The target was a protein from Photorhabdus luminescens subsp. laumondii TTO1 (complete genome segment 11/17), or possibly one domain of it.

Target sequence: MQKIRLWIISNYNYPVIVNNESLVVDIDTDKSIARFTVWDDLSCMLEILDVDTEKYIINERRELASDNEVIEAFKEFHSLLN

Starting nanobody, numbered sequentially along the chain: EVQLVESGGGLVQPGGSLRLSCAASGFTFSRNTMGWFRQAPGQEREFVALIGLLSGGTDYEDSAKGRFTISRDNAKNTVYLQMNSLKPEDTGVYFCAARFGPSPDARYYQYWGQGTQVTVSS

Co-folded model of the target and the binder:
Amino acid sequence: MQKIRLWIISNYNYPVIVNNESLVVDIDTDKSIARFTVWDDLSCMLEILDVDTEKYIINERRELASDNEVIEAFKEFHSLLN
Amino acid sequence: EVQLVESGGGLVQPGGSLRLSCAASGFTFSRNTMGWFRQAPGQEREFVALIGLLSGGTDYEDSAKGRFTISRDNAKNTVYLQMNSLKPEDTGVYFCAARFGPSPDARYYQYWGQGTQVTVSS
Repeated sequence: MQKIRLWIISNYNYPVIVNNESLVVDIDTDKSIARFTVWDDLSCMLEILDVDTEKYIINERRELASDNEVIEAFKEFHSLLN
Repeated sequence: EVQLVESGGGLVQPGGSLRLSCAASGFTFSRNTMGWFRQAPGQEREFVALIGLLSGGTDYEDSAKGRFTISRDNAKNTVYLQMNSLKPEDTGVYFCAARFGPSPDARYYQYWGQGTQVTVSS
């Protein structure tokens, strides 16, 4: 998880919260609130909620196998922000 | 540093009431679904109640419906569980937990408290 954290803070200006079990990145846009979560087993959650409707735009869980796959998932997550 | 601190547990007779509190710090409280889970000895943590972010929609496990009420105060960063008509089956350690969207699945919660003991016994 430290490699993933360092990559995110090197490429983006979002706060990254790391605890014993997870890494969390919260992102606000004009129309949405979003969270990217990674656990120690490299499972991830990609979550984007529309702020006006409170419905999920994206609500995806992925079981990934490497830090690089997590980084690619974060890039995809970021590209889906509105 | 993320912290969730439960309080309000204790020993109570069947039919009695307790109000649990969970004070949160180290994250944006209003951006999280808050949940309560309980664990009896030798059992897994079981979902009790949740209250969602934004509009605050609630959900309860079946045996809690009509007896327990979850609420939150975003100005105080605190979630509550009002527990009425308590039964011996409600005995266990009650944990406060947080995640982004609503879910009854303990595996998806990111932040956890230390727990507070609730004992319902005559």

All structures and binding outcomes here were computed, and none was measured in the lab.

## Round 1: L53V and P102I

L53V shortened a CDR2 leucine that rested against the target's I33 and L49, while P102I replaced a CDR3 proline with no stable target contact. Predicted binding went down, so the starting design remained the template, the best design so far and the base for the next edits.

The variant could not be placed reliably on the target. Valine may have been too short for that hydrophobic patch, or the proline may have helped shape CDR3.

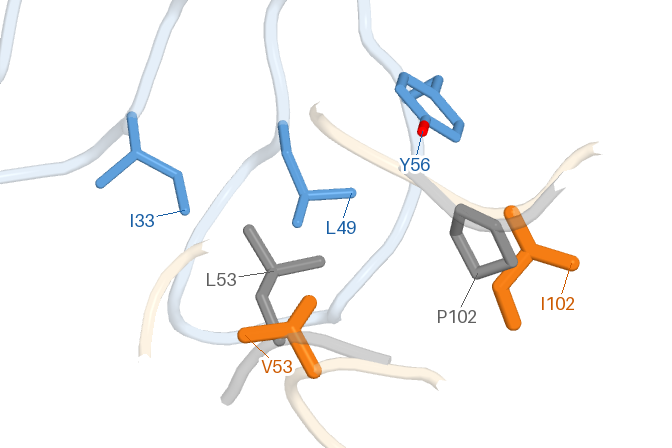
L53V and P102I near target I33, L49 and Y56, with old side chains in gray, new ones in orange and target residues in blue. Throughout, dashed lines are the polar contacts of just the one model drawn; the discussion ignores those that don't recur across predictions.

## Round 2: L53F and Q110D

L53F put an aromatic ring at the position facing target I33 and L49. Q110D replaced a CDR3 glutamine that hydrogen-bonded to target R35 and T37 and lay against W39. The prediction called for enhanced binding, and both edits entered the template.

F53 covered the same patch, while D110 lost the hydrogen bonds and only grazed target W39 and R61. The ring may have filled the patch better, or the negative charge may have suited the nearby arginine, but neither edit was tested alone.

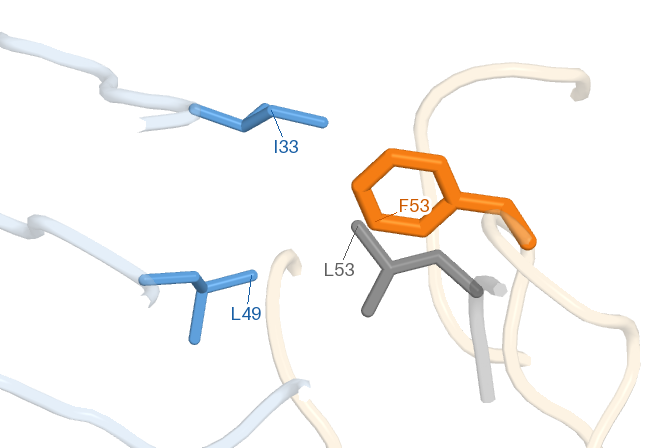
L53F beside target I33 and L49.

## Round 3: G101Q

G101Q added a side chain to a CDR3 glycine whose backbone hydrogen-bonded to target Y56. The edit was predicted to make the nanobody a far less potent binder than the template, and it was dropped.

No trustworthy binding geometry emerged. Glycine fits tight spaces and allows unusual backbone angles, and the loop may have needed either property here.

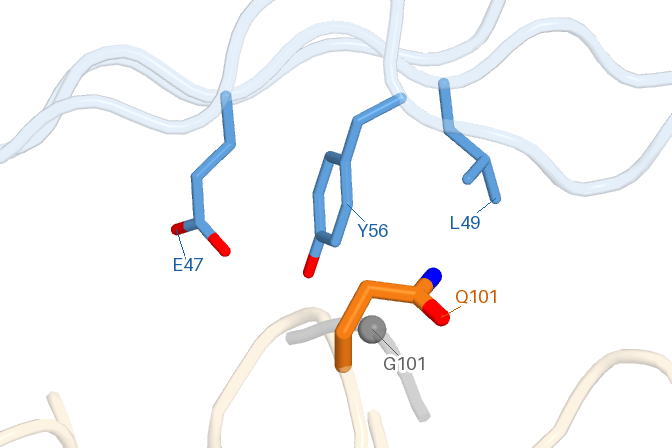
G101Q with target E47, L49 and Y56.

## Round 4: R31D and F100V

R31D reversed the charge of a CDR1 arginine that formed salt bridges with target D26 and D28 and a backbone hydrogen bond to R35. F100V shrank a CDR3 phenylalanine nestled among target I33, A34, R35, E47 and L49. Of the two designs, the template was by far the better predicted binder, and it stayed.

The variant's position on the target was uncertain. An aspartate facing aspartates would probably be repelled, and valine would fill much less space than the ring. Either could account for the loss.

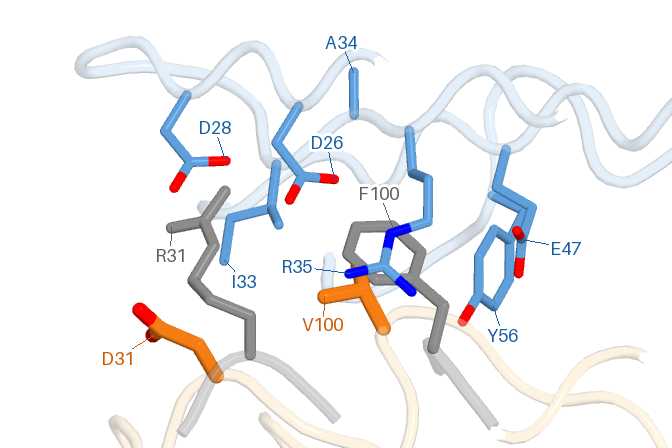
R31D and F100V among target D26, D28, I33, R35 and E47.

## Round 5: R99G

R99G removed a CDR3 side chain that formed a salt bridge with target E47 and both hydrogen-bonded to and leaned on Y56. The edit was expected to improve binding, and it joined the template.

G99 made no lasting contact, but binder Y108 now lay against target Y56 and hydrogen-bonded to N59, and binder E1 met target N20. Removing the bulky arginine may have let CDR3 settle into a fit worth more than the salt bridge.

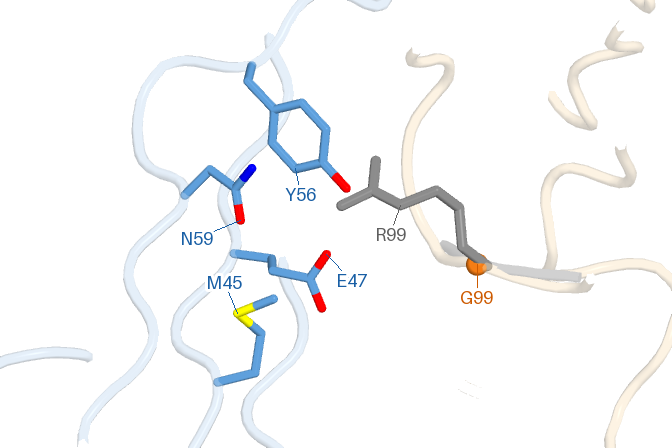
R99G near target M45, E47, Y56 and N59.

## Round 6: F100Y

F100Y added a hydroxyl to the ring seated among target I33, A34, R35, E47 and L49. With it, the nanobody was expected to bind far less tightly, so the template kept F100.

The prediction gave no dependable complex. The site may have had no room for the extra oxygen, or no hydrogen-bond partner to repay the cost of burying it.

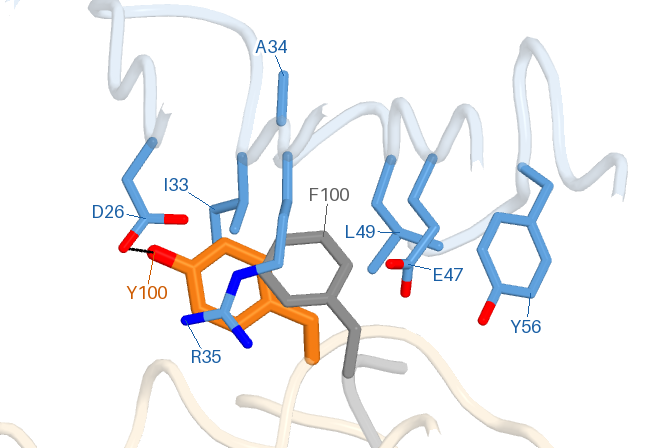
F100Y with target I33, A34, R35, E47 and L49.

## Round 7: F100W and Y111S

F100W enlarged that same well-surrounded ring, and Y111S trimmed a CDR3 tyrosine that brushed target N19, S22 and W39. Predicted binding fell steeply from the template's level, and neither edit was kept.

There was no reliable placement to inspect. Tryptophan may have been too large for the site, though the loss of Y111 could also have contributed.

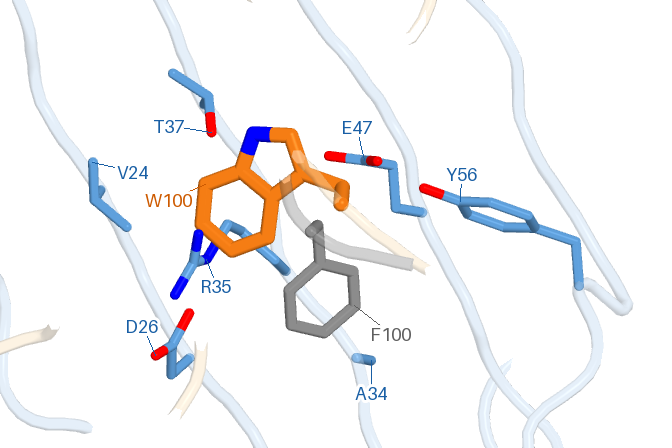
F100W, overlaid on the template's pose, near target A34, R35, T37 and E47.

## Round 8: F100L

F100L exchanged the ring lying between target I33, A34, R35, E47 and L49 for a smaller, branched hydrophobic group. The computed verdict was greatly reduced binding, and the template stood.

Leucine reached the same residues, but the nanobody shifted. Binder R31 gained packing against target D26, while binder D110 lost target W39 and the salt bridge it had by then formed with R61. Binder E1 also left target N20. Hydrophobicity alone seemed insufficient, perhaps because the flat ring set the angle of the whole binder.

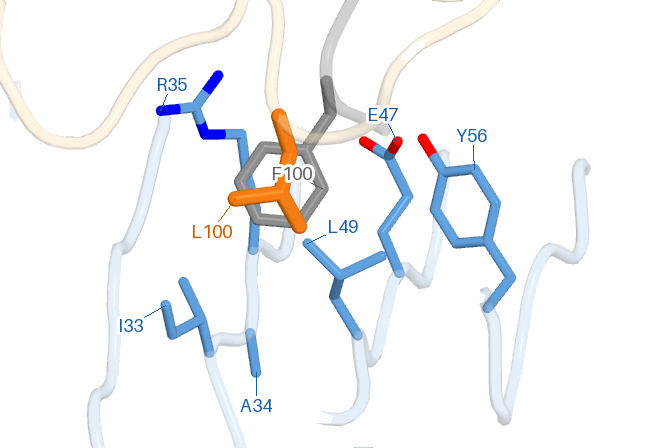
F100L among target I33, A34, R35, E47 and L49.

## Round 9: F100L and Y108S

The same replacement of F100 came with Y108S, which cut back the CDR3 tyrosine contacting target Y56 and N59. The pair was predicted to leave the binder much less potent than the template and was discarded.

L100 kept the ring's neighbors, S108 only skimmed the surface, and the nanobody shifted again. Binder D110 gained a salt bridge with target R35, but binder R107 approached the like-charged target R61. Since F100L alone had done badly, the serine's share was unclear.

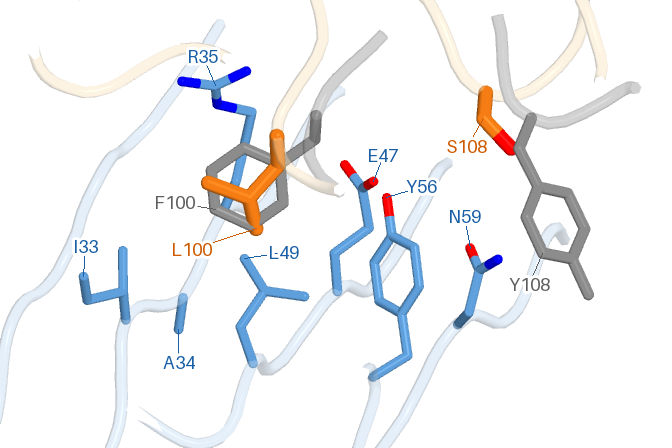
F100L and Y108S with target I33, R35, L49, Y56 and N59.

## Round 10: G26H and Y111I

G26H changed a CDR1 glycine in faint contact with target N19, and Y111I changed the tyrosine that lightly met target N19, S22 and W39. Between template and variant, the prediction favored the template, which was retained.

Neither new residue held a contact. Binder F53 and L54 gained backbone hydrogen bonds to target E54, while binder D110 lost both its unfavorable closeness to target E47 and its salt bridge with R61. These mixed changes did not clearly explain the decline.

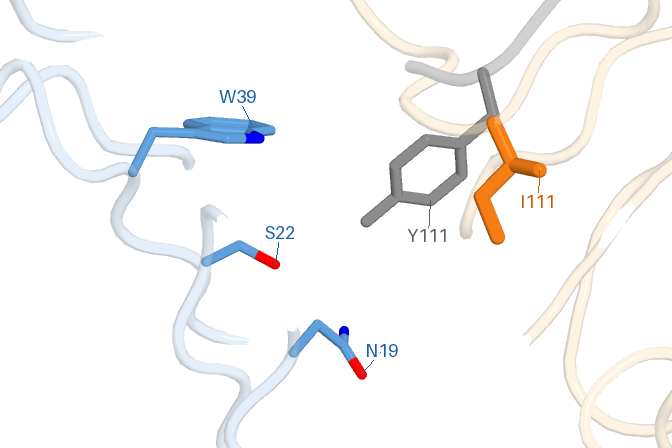
Y111I beside target N19, S22 and W39.

## Round 11: R31L

R31L put a neutral, hydrophobic side chain in place of the arginine paired with target D26 and D28. It was expected to weaken binding severely, and the template kept R31.

The variant found no convincing position on the target. As a lone edit, this pointed directly to the arginine's importance, probably because leucine could not pair with the acidic patch.

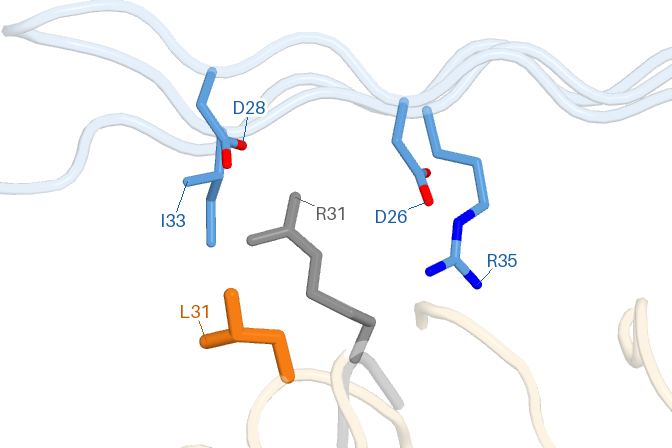
R31L with target D26, D28, I33 and R35.

## Round 12: F100Y and R107N

F100Y again altered the ring between target I33, R35 and L49, this time with R107N, at a CDR3 arginine that scarcely reached target R61. With both, the nanobody was expected to bind much less tightly than the template, and both were dropped.

The modelled complex was again unreliable. Removing a positive charge near target R61 apparently could not offset the tyrosine, which had already been costly alone.

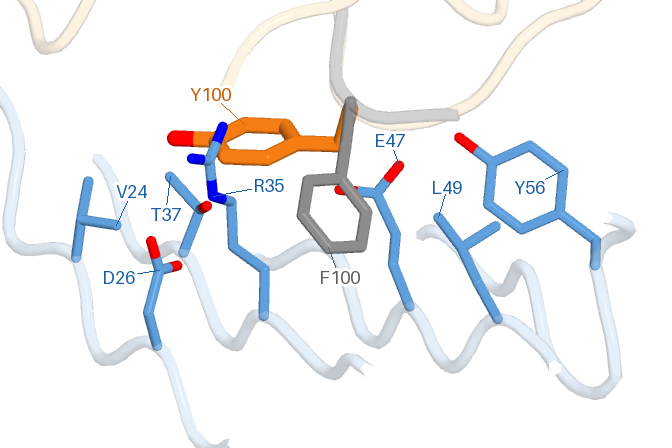
F100Y, overlaid on the template's pose, near target R35, E47, L49 and Y56.

## Round 13: F100M and Y111F

F100M placed a flexible chain in the ring's site, and Y111F removed the hydroxyl from the tyrosine skimming target N19, S22 and W39. The predicted direction was sharply downward, leaving the template unchanged.

M100 touched the same residues as F100, and F111 met target V24. Binder R31, however, rearranged, gaining contacts with target D26 and A34 but losing its backbone hydrogen bond to R35 and sitting near that residue's positive charge. Packing with target N20 and W39 also disappeared. Methionine may have lacked the ring's rigid shape, although the edits were not separated.

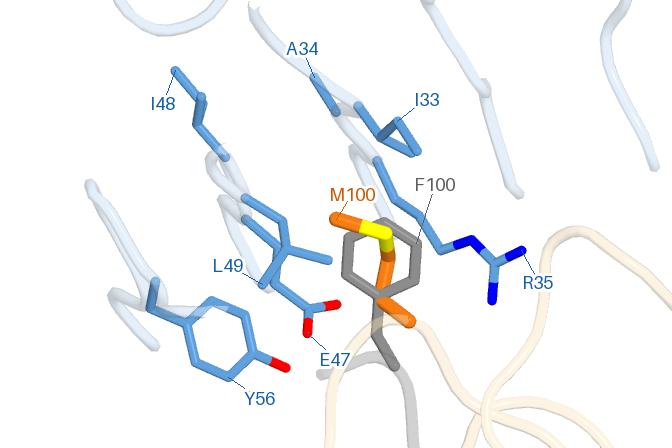
F100M among target I33, A34, R35, E47 and L49.

## Round 14: G52K and P104R

G52K in CDR2 and P104R in CDR3 added positive charges at positions that had no settled target contact. The prediction was for enhanced binding, and the pair was carried into the template.

K52 lay against target E54, while R104 remained unengaged. Binder F53 and L54 gained backbone hydrogen bonds to E54, and L54 reached target V51, though the contact with target N20 and the hydrogen bond to N59 were lost. Lysine may have drawn CDR2 toward this acidic loop, but an indirect effect of P104R remained possible.

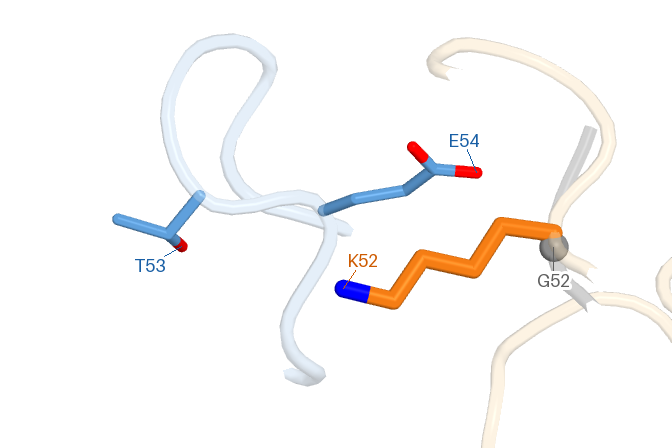
G52K beside target T53 and E54.

## Round 15: F53P

F53P replaced the CDR2 residue whose ring covered target I33 and L49 and whose backbone hydrogen-bonded to E54. The edit was predicted to render the binder far less potent than the template and was not kept.

P53 made only glancing contact with E54, and binder L54 and P102 lost their packing against target I33 and E54, respectively. Proline has little reach, lacks a backbone NH and restricts the chain, so it probably both uncovered the patch and distorted the loop.

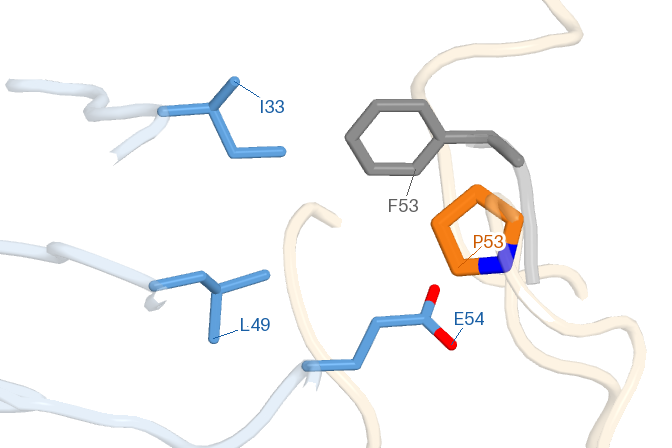
F53P with target I33, L49 and E54.

## Round 16: R31K and L54N

R31K kept a positive charge opposite target D26 and D28. L54N put a polar residue in place of the CDR2 leucine touching target I33, V51 and E54. Of the two designs, the template was the much stronger predicted binder and remained in place.

The variant had no well-defined docking position. Lysine may have failed to span the aspartates as arginine's broad tip did, or asparagine may have suited the hydrophobic neighbors poorly.

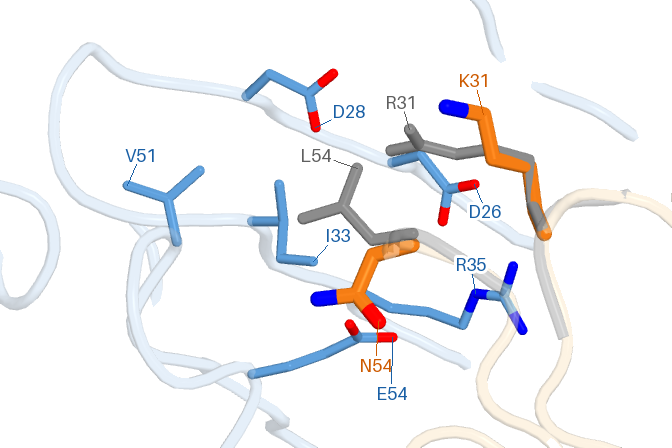
R31K and L54N, overlaid on the template's pose, with target D26, D28, I33, V51 and E54.

## Round 17: A106L and Y108N

A106L enlarged a CDR3 alanine with no regular target contact, and Y108N replaced the tyrosine resting on target Y56 and N59. Together they were expected to improve binding, and the variant became the template.

L106 made no stable contact either, but N108 hydrogen-bonded to N59. Binder R107 gained a backbone hydrogen bond to target R61, while binder F53 lost touch with target I33. A compact amide may have suited this polar edge, or leucine may have influenced the loop's shape.

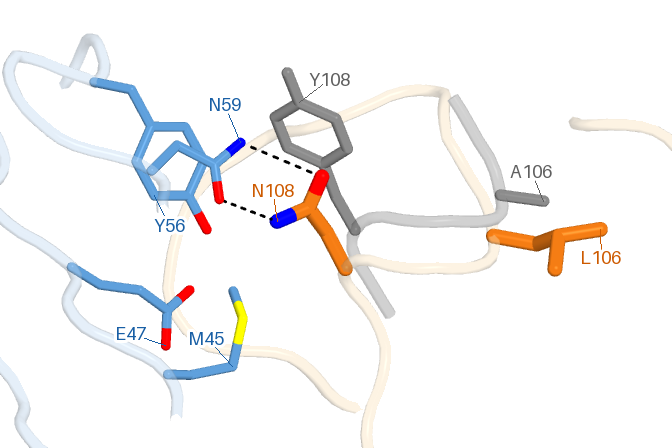
A106L and Y108N near target M45, E47, Y56 and N59.

## Round 18: N32W and G101F

N32W replaced a CDR1 asparagine that hydrogen-bonded to target R35, and G101F replaced the glycine whose backbone bonded to target Y56. With these rings added, the nanobody was expected to bind far less tightly, so the template stayed as it was.

No credible arrangement of the complex was found. Crowding was a plausible cause, consistent with G101Q, though the tryptophan could also have been responsible.

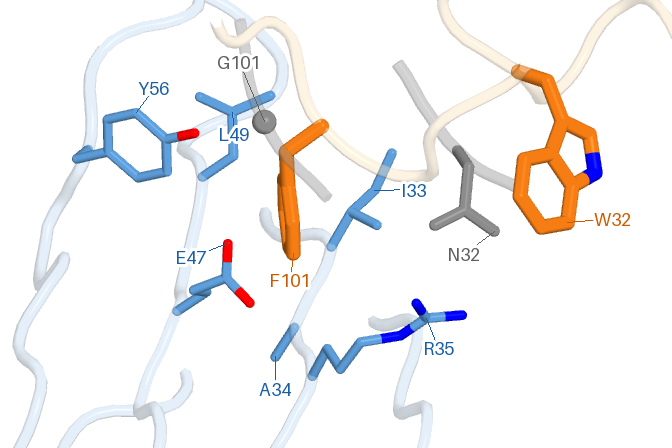
N32W and G101F among target I33, R35, E47, L49 and Y56.

## Round 19: F100Q and P102N

F100Q substituted a polar amide for the ring among target I33, A34, R35, E47 and L49. P102N replaced a proline that by now lay against target E54. Predicted binding dropped far below the template's, and neither edit was adopted.

Q100 no longer reached L49, nor did binder F53, and N102 only brushed target E54 and Y56. New polar contacts, including a salt bridge from binder K52 to target E54, apparently could not make up for the lost hydrophobic packing.

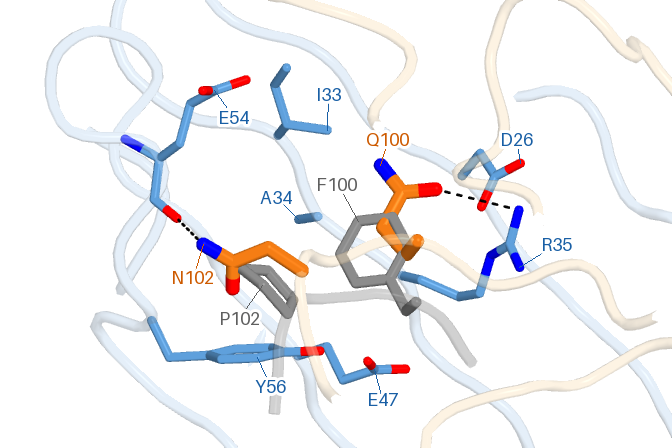
F100Q and P102N with target I33, A34, R35, E47, E54 and Y56.

## What the predictions favored

The best design was the template from round 17, carrying G52K, L53F, R99G, P104R, A106L, Y108N and Q110D. It had a confidently modelled interface and was predicted to bind far better than the starting nanobody.

Final sequence: EVQLVESGGGLVQPGGSLRLSCAASGFTFSRNTMGWFRQAPGQEREFVALIKFLSGGTDYEDSAKGRFTISRDNAKNTVYLQMNSLKPEDTGVYFCAAGFGPSRDLRNYDYWGQGTQVTVSS

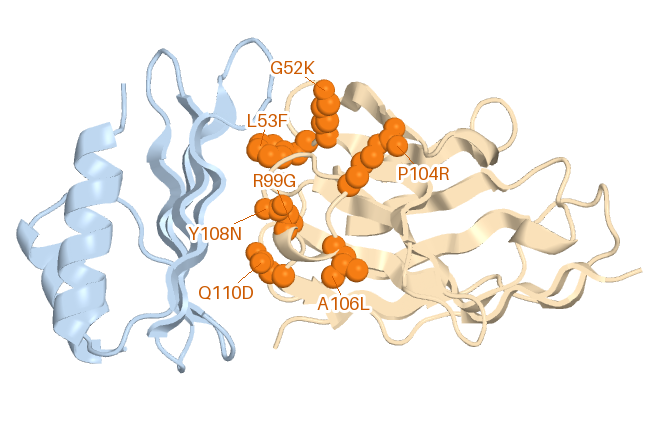
The final complex, with the target in pale blue, the binder in pale orange and side chains that differ from the start as orange spheres.

The predictions favored two binder anchors above all: phenylalanine at 100, fitted among target I33, A34, R35, E47 and L49, and arginine at 31, paired with target D26 and D28. Beside them, they favored glycine at 101, with its backbone bonded to target Y56. The small, polar N32 stayed opposite target R35.

In CDR2, the preferred design had hydrophobic side chains at 53 and 54 over target I33, L49 and V51, with binder K52, S55 and the loop's backbone gathered around target E54. In CDR3, glycine was favored over arginine at 99. Compact polar residues at 108 and 110 met target N59 and R61, although these, like K52 and F53, arrived in paired edits and could not be credited individually.

The predictions argued against smaller, larger or more polar replacements for F100, removing the charge at 31, adding bulk at 101 and putting proline at 53. Less conclusively, they also favored leaving P102 and Y111 alone, since every paired edit that changed either was predicted to bind worse.